# Side-chain variants of a minibinder against HicA

## The starting interface

The starting design is a helical, 93-residue minibinder modelled against the bacterial protein HicA. All structures and binding effects described here come from computation rather than measurement.

Target sequence: MNSKHRRTLEAIFAKLTSGSLQWSRIEALLIAAGCRVVEGEGSSVTFENGGKRAYFHRPHPGKEALRYRVIAVREFLEQIGVKP

Starting design: DPDANLSPAAKALQRRAHRALDRFQASIDRFEEEHGGERELRRVIRLNAELQAELNRLLDEAEKAGSPMAADIREYLRIVKEIDGYLLDLLAQ

The two are predicted to dock like this:
Amino acid sequence: MNSKHRRTLEAIFAKLTSGSLQWSRIEALLIAAGCRVVEGEGSSVTFENGGKRAYFHRPHPGKEALRYRVIAVREFLEQIGVKP
Amino acid sequence: DPDANLSPAAKALQRRAHRALDRFQASIDRFEEEHGGERELRRVIRLNAELQAELNRLLDEAEKAGSPMAADIREYLRIVKEIDGYLLDLLAQ
């Protein structure tokens, strides 16, 4: 993981009011943390690591991650043992 | 492709779970994007409860069948419950 990935990880675990966290940065962090990407139908995607799976819909390109998506990503990162 | 090896019954469970998640995600997307008020928030909270009820029914089916989807549905439930906590905190403000 590089410093950009670490900053993204810190933002995910910080207070939930961030309005600047892009989904593309979250996805890059998940991949750098060792998750496999399983493409689904339409905008759906599953991330897998160590038998743990999380299911998401990607927001439209260029959109910031909505707060509930950040909460879901944080919960998944905790499940796979990834913390700042 | 880990999903390529799911039985037809397991794929059916997966599709039902994903459809329920998709419906909820669309509603909470609308709520946040439109800066909805308390009435809209209470509707999303109710839809979260309905989602949890459906996922619990699917989990019971998966466990009785010995389906590999049981683990996935448990993980989905954990995430959905964290979102419920967030919604309830918003309502309390």
């Amino acid at each position: 993981m590089n410093s950009k990935h670490r900053r993204t990880l810190e933002a995910i675990f910080a207070k939930l009011t961030s309005g600047s966290l892009q989904w593309s940065r979250i996805e890059a962090l998940l991949i750098a943390a060792g998750c496999r990407v399983v493409e689904g139908e339409g905008s759906s995607v599953t991330f897998e690591n160590g038998g743990k799976r999380a299911y998401f819909h990607r927001p439209h390109p260029g959109k910031e991650a909505l707060r509930y998506r950040v909460i879901a990503v944080r919960e998944f990162l905790e499940q796979i043992g990834v913390k700042p | 492709d880990p999903d390529a090896n799911l039985s037809p019954a397991a794929k059916a469970l997966q599709r039902r779970a994903h459809r329920a998640l998709d419906r909820f995600q669309a509603s909470i997307d609308r709520f946040e994007e439109e800066h909805g008020g308390e009435r809209e928030l209470r509707r999303v909270i109710r839809l979260n409860a309905e989602l949890q009820a459906e996922l619990n029914r699917l989990l019971d089916e998966a466990e009785k069948a010995g389906s590999p989807m049981a683990a996935d549905i448990r993980e989905y439930l954990r995430i959905v419950k964290e979102i419920d906590g967030y919604l309830l905190d918003l309502l309390a403000q």

The binder lays helices 1 and 3 across a target surface built from strands and an adjoining helix. On helix 1, H18, L21 and D22 meet target Y55, while I28, D29, E32 and E33 face the target segment from L66 to R69. On helix 3, D72, E75 and Y76 contact the target strand at K52, R53 and Y55. Binder R78, I79, E82, I83 and Y86 run along the target helix. In the binder's N-terminal loop, P2 rests on target V38 and D3 forms a salt bridge with target R53.

Each step is compared with the working design, the best variant up to that point.

## Contacts along the target helix and the preceding loop

Step 1 makes R78→G in binder helix 3 and is predicted to improve binding. The arginine forms a salt bridge with target E75 and lies against target Q79, whereas glycine only grazes them. Binder E75 now reaches target Q79, and binder E32 gains contact with target Y68. Removing the long side chain may let neighboring residues settle against the target, although that is an inference. G78 is carried forward.

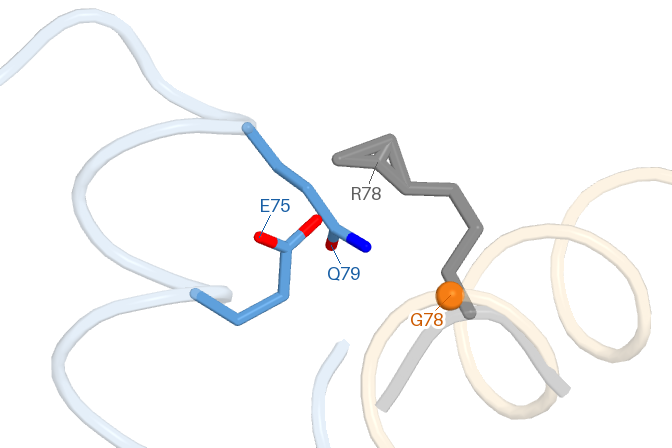
Binder R78→G beside target E75 and Q79, with the old side chain in gray, the new residue in orange and target residues in blue. In every panel, a dashed line is a polar contact in that particular model; the description keeps to bonds found in a majority of the models.

Step 2 combines D29→L and E33→Y in helix 1, and the variant is far inferior by the score. In the working design, both residues touch target L66, and D29 also hydrogen bonds to target Y68 and pairs with target R69. The variant has no reliable bound arrangement. Leucine cannot supply those polar interactions and tyrosine adds bulk near the target loop, but their effects cannot be separated. Neither is kept.

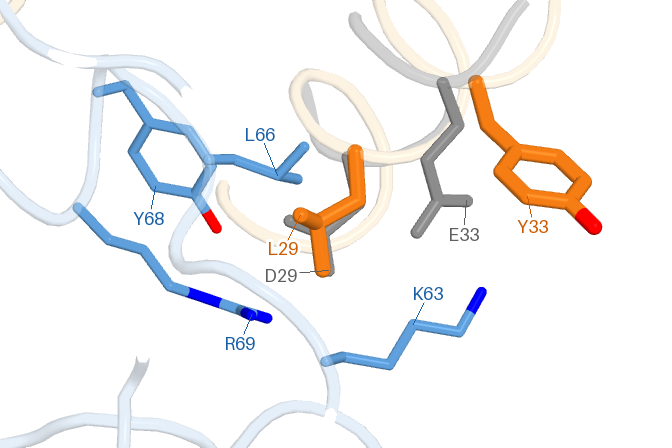
Binder D29→L and E33→Y, overlaid on the earlier design's pose, with target K63, L66, Y68 and R69.

In step 3, I28→M in helix 1 is predicted to boost binding. Both side chains lie against target Y68. With methionine present, binder Q25 gains hydrogen bonds to the backbone of target Y55 and, through its own backbone, to target Y68. Binder E32 also settles against target R67. A flexible, unbranched side chain probably accommodates the tyrosine ring better and lets the helix seat more closely. M28 joins the working design.

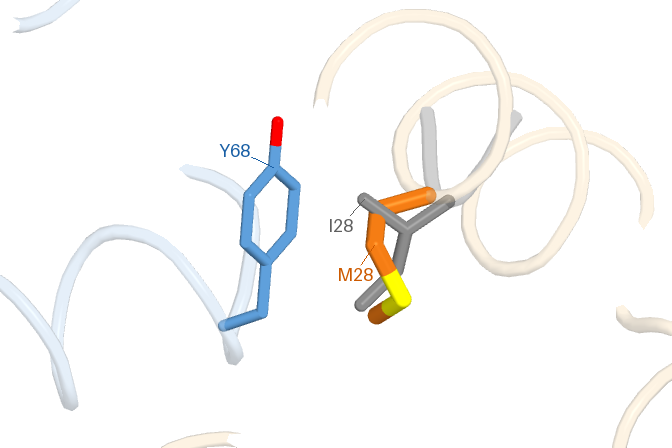
Binder I28→M next to target Y68.

Step 4 introduces E32→M one turn further along helix 1 and is predicted to diminish binding sharply. The glutamate lies along target L66, R67 and Y68 and hydrogen bonds to the backbone of the latter two. Backbone NH groups at the start of a helix are natural partners for a carboxylate. Methionine has similar reach but probably cannot cap the helix in this way, and the variant cannot be placed on the target with confidence. E32 stays.

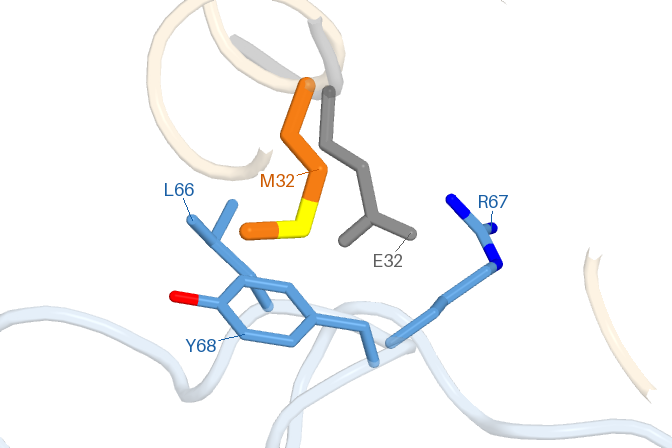
Binder E32→M, superposed on the earlier design's pose, with target L66, R67 and Y68.

Step 5 tests E32→Q, which is predicted to be strongly deleterious. No dependable complex emerges to show how glutamine would meet target L66, R67 and Y68. Because it keeps the shape of glutamate and can still form hydrogen bonds, the result suggests that the negative charge itself matters at the positive end of the target helix. The working design is unchanged.

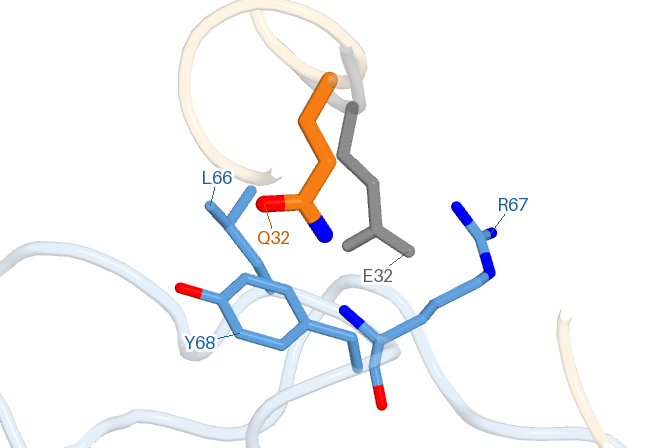
Binder E32→Q, laid onto the earlier design's pose, near target L66, R67 and Y68.

## Contacts across the target helix and strands

Step 6 pairs D1→H in the N-terminal loop with Y86→M in helix 3, and the variant is predicted to bind more weakly. D1 has no stable target contact, and histidine only brushes target R36 and V38. M86 retains the tyrosine's contacts with target R67, Y68 and I71. Elsewhere, binder Q25 gains contact with target Y68 but loses its bond to the target Y55 backbone, and binder I79 leaves target A54. Losing the broad aromatic ring may shift the binder, though neither mutation is tested alone. Both are dropped.

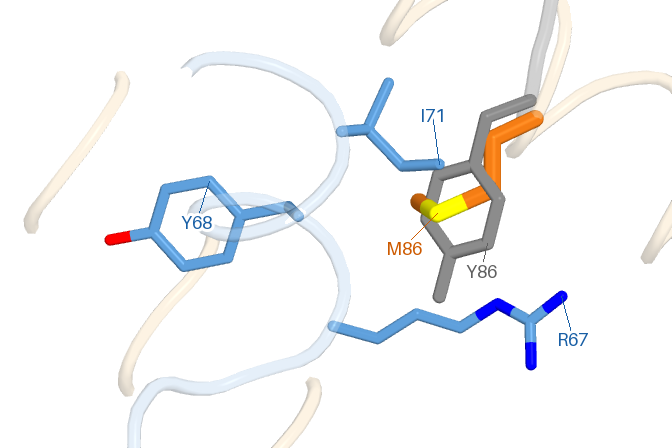
Binder Y86→M with target R67, Y68 and I71.

In step 7, Y76→W and Y86→L, both in helix 3, are predicted to impair binding severely. Y76 rests on target Y55, and Y86 on target R67, Y68 and I71, but the variant yields no trustworthy pose. Tryptophan may crowd the strand, or leucine may cover the helix less well than a ring does. Both tyrosines remain.

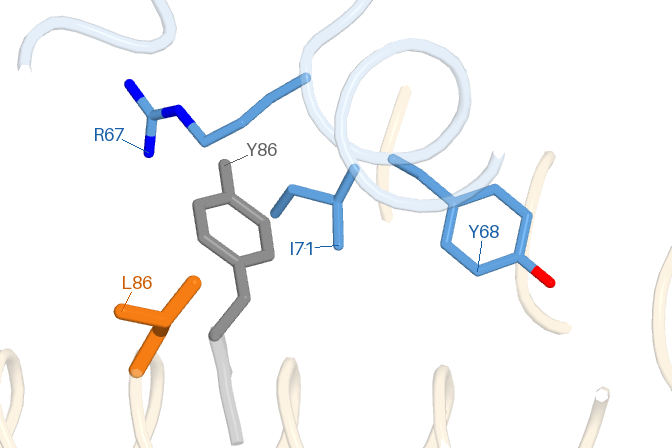
Binder Y86→L shown with target R67, Y68 and I71.

Step 8 makes D29→P in helix 1 and E82→Y in helix 3, a combination that is far inferior by the score. Proline still touches target L66 but gives up the hydrogen bond to target Y68 and the salt bridge to target R69. Y82 removes a negative charge close to target E75 and spreads over target I71, R74 and E75. Meanwhile, binder Q25, E32 and E33 each lose an interaction. These losses would fit a helix 1 distorted by proline, but a cost from the tyrosine cannot be excluded. The pair is discarded.

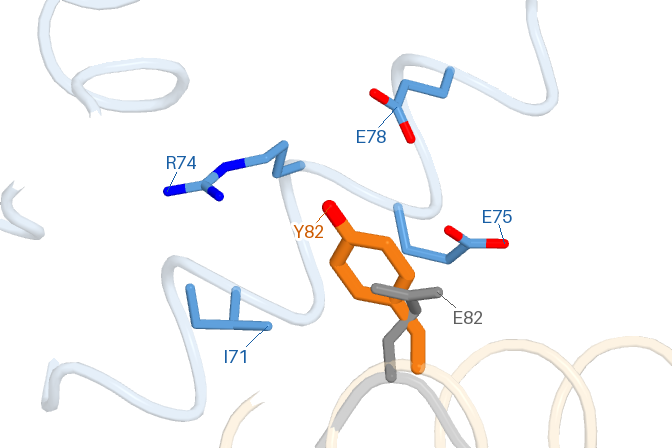
Binder E82→Y among target I71, R74, E75 and E78.

With E32→V and E33→M in helix 1, the step 9 variant is predicted to bind much more weakly. Both glutamates contact target L66 in the working design, and the placement of their replacements is uncertain. Valine's side chain cannot hydrogen bond to the backbone of target R67 and Y68. Given steps 4 and 5, losing E32 could account for the result, leaving the effect of M33 unknown. Neither mutation is retained.

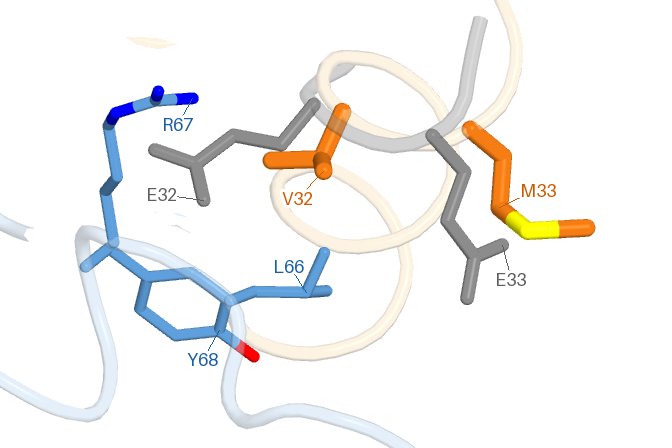
Binder E32→V and E33→M, overlaid on the earlier design's pose, with target L66, R67 and Y68.

Step 10, I79→H in helix 3, is predicted to be highly deleterious. Isoleucine fits between the target's strand and helix, touching A54, A72 and E75 there. Histidine hydrogen bonds to target E75 and reaches target F76 but leaves target A72. On helix 1, binder D22 loses its hold on target H57, and binder Q25 its bond to the target Y55 backbone. The rigid ring may fit this groove poorly and displace the binder. I79 is kept.

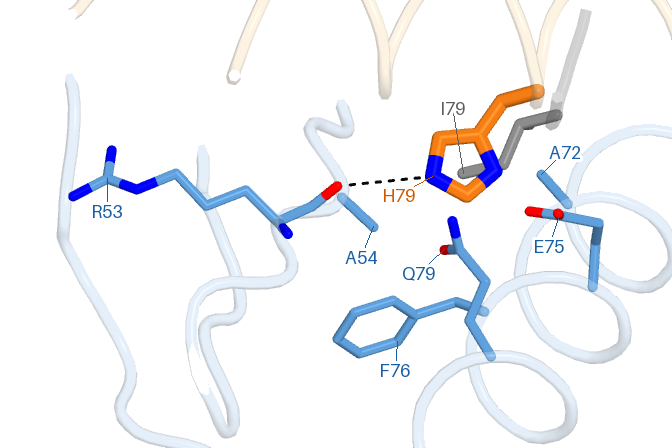
Binder I79→H surrounded by target R53, A54, A72, E75, F76 and Q79.

Step 11 combines D72→E and E75→S in binder helix 3 and is predicted to be beneficial. The longer E72 preserves the salt bridge to target R53 and also lies against that residue. S75 gives up the salt bridge to target K52, keeps the backbone-mediated bonds with target R53 and Q79, and adds a side-chain hydrogen bond to Q79. Binder Y76 extends onto target R53 and A54, although binder Q25 loses a bond to the target H57 backbone. A closer fit along the strand plausibly outweighs the losses. The gain belongs to the pair, and both are carried forward.

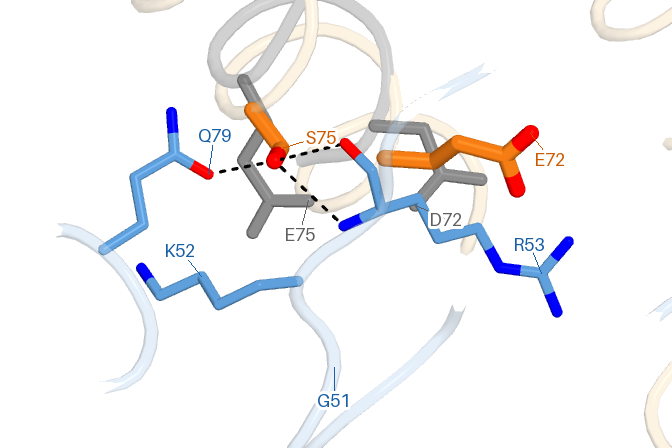
Binder D72→E and E75→S with target G51, K52, R53 and Q79.

## Positions along binder helices 1 and 3

Step 12 restores the starting arginine with G78→R and is predicted to be neutral. Where glycine makes only glancing contact, arginine again lies against target E75 and Q79 and forms a salt bridge with the former. It also sits near target K52, whose like charge may offset that gain. Comparison with step 1 suggests that the effect of this position depends on its neighbors. G78 stays.

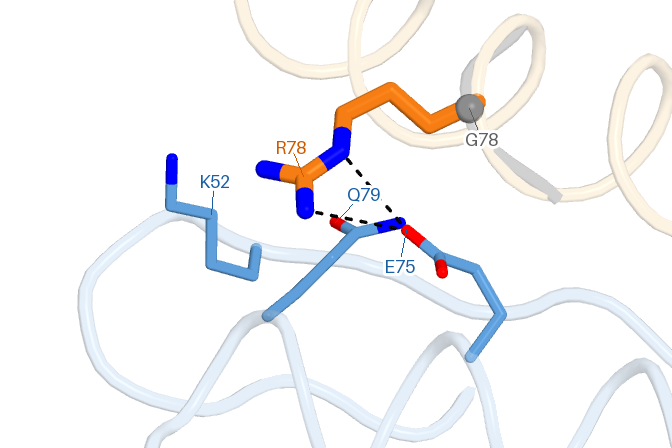
Binder G78→R near target K52, E75 and Q79.

In step 13, I83→W in helix 3 leaves predicted binding about the same. Isoleucine scarcely reaches target Y68, I71 and A72, whereas tryptophan presses against them and hydrogen bonds to the Y68 backbone. Binder Q25 also regains its bond to the target H57 backbone. The site appears to have room for a large ring, but the contacts do not explain the lack of benefit. The mutation is not adopted.

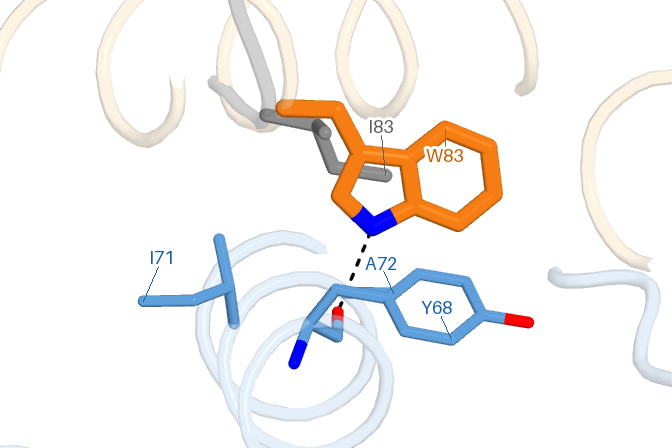
Binder I83→W beside target Y68, I71 and A72.

Step 14 makes L13→I in helix 1 and is roughly equivalent by the score. Neither residue has a persistent target contact, so this exchange of similar hydrophobic side chains presumably leaves the interface undisturbed. L13 remains.

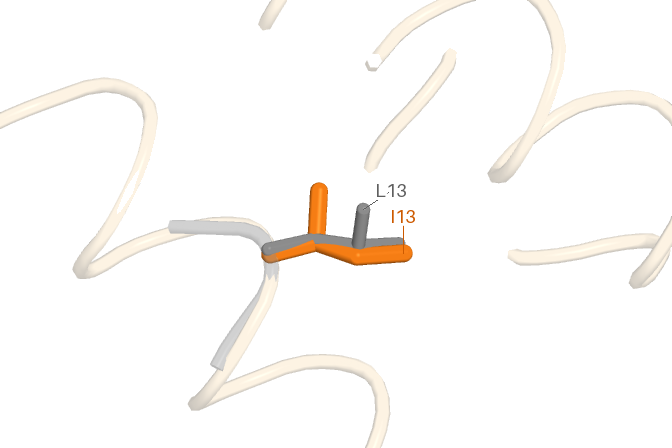
Binder L13→I, with no target residue near enough to be drawn.

Step 15 pairs E33→R in helix 1 with Y76→F in helix 3, with no appreciable change in predicted binding. Arginine touches target L66 more lightly than glutamate does. Phenylalanine keeps the tyrosine's contacts with target R53, A54 and Y55. Unless opposing effects cancel, neither the acid at binder position 33 nor the hydroxyl at 76 is essential. The working design stays as it is.

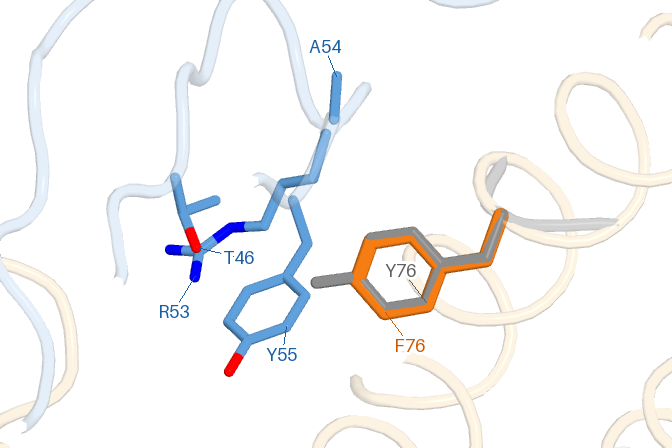
Binder Y76→F with target T46, R53, A54 and Y55.

In step 16, D29→N in helix 1 is predicted to be neutral. Asparagine maintains the contact with target L66 and the hydrogen bond to target Y68, while a hydrogen bond replaces the salt bridge to target R69. A short polar side chain therefore seems sufficient here, in contrast to the apparent need for charge at binder position 32. D29 is retained.

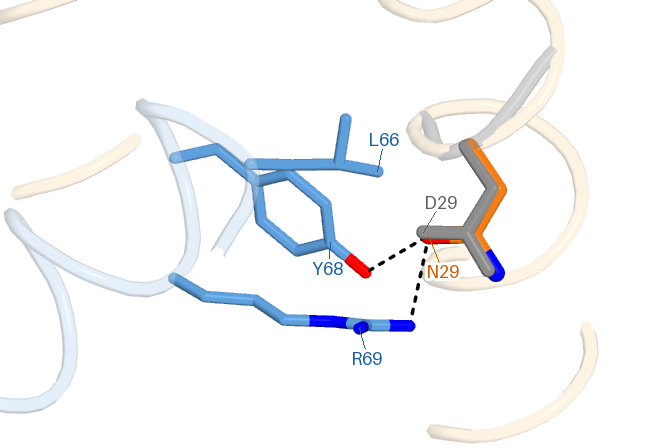
Binder D29→N facing target L66, Y68 and R69.

Step 17 combines G78→R and I79→Q in helix 3 and is about level with the working design by the score. R78 adds contact with target E75 and Q79, this time without a salt bridge. The new glutamine keeps the isoleucine's contacts with target A54, A72 and E75, and hydrogen bonds to the target R53 backbone and to target Q79. This suggests that histidine's difficulty in step 10 lies more in shape than in polarity. Neither mutation is carried forward.

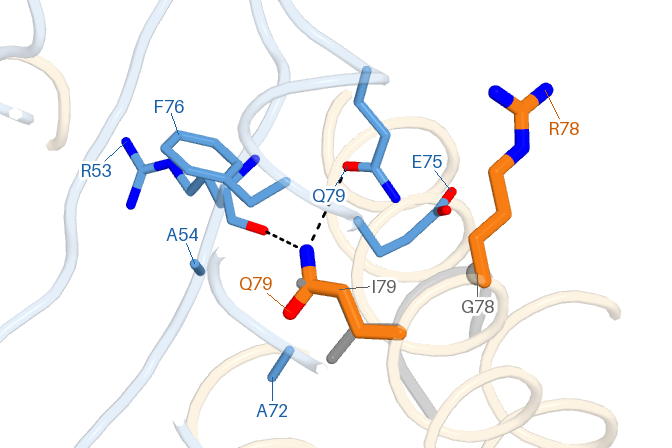
Binder G78→R and I79→Q with target R53, A54, A72, E75, F76 and Q79.

Step 18 introduces M28→W in helix 1 and G78→Q in helix 3 and is predicted to diminish binding greatly. Methionine contacts only target Y68, while tryptophan also reaches target R67 and I71. Q78 rests on target Q79, which glycine merely grazes. However, binder Q25 loses its hydrogen bonds to target Y55 and Y68, and binder D29 loses its bond to Y68. The bulky indole may wedge helix 1 away from these partners, although its effect is not isolated. Both mutations are rejected.

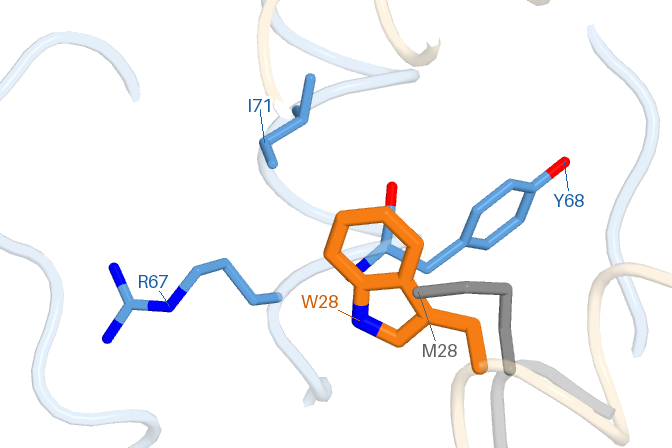
Binder M28→W against target R67, Y68 and I71.

## The interface as a whole

The best design of the series carries I28→M, D72→E, E75→S and R78→G. It is far superior to the starting design by the score, and its interface is modelled with confidence.

Final design: DPDANLSPAAKALQRRAHRALDRFQASMDRFEEEHGGERELRRVIRLNAELQAELNRLLDEAEKAGSPMAAEIRSYLGIVKEIDGYLLDLLAQ

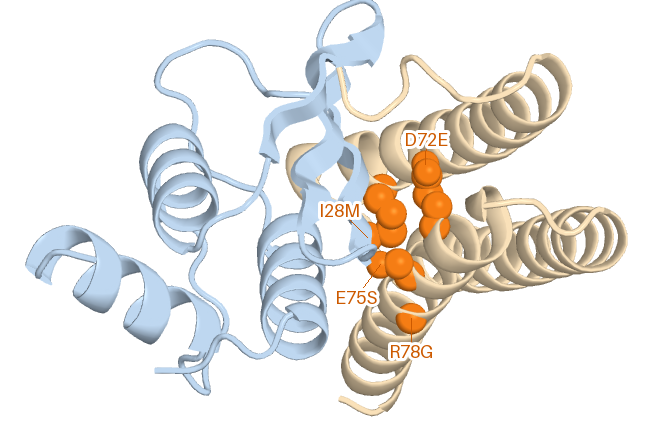
The whole final complex, with the target in pale blue, the binder in pale orange and the side chains that differ from the start as orange spheres.

On binder helix 1, the predictions favor glutamate at 32 to cap the target helix at R67 and Y68; every variant lacking it is expected to bind much more weakly. They also favor flexible methionine at 28 against target Y68, and a short hydrogen-bonding residue, aspartate or asparagine, at 29. Binder D22 and Q25 tie this helix to the target strand around Y55 and H57.

On binder helix 3, the predictions favor glutamate at 72 together with serine at 75, beside target R53. Position 76 accepts tyrosine or phenylalanine, and 79 accepts isoleucine or, alongside R78, glutamine. Tyrosine appears preferable at 86, though it is replaced only in paired mutations. Glycine suffices at 78, and positions 13, 33 and 83 show some tolerance.

The predictions disfavor removing the charge at binder position 32 and placing histidine at 79. On the less direct evidence of paired mutations, they also disfavor leucine or proline at 29 and tryptophan at 28 or 76. Across this surface, they favor side chains that preserve the hydrogen bonds of helix 1 over those that add local contact at their expense.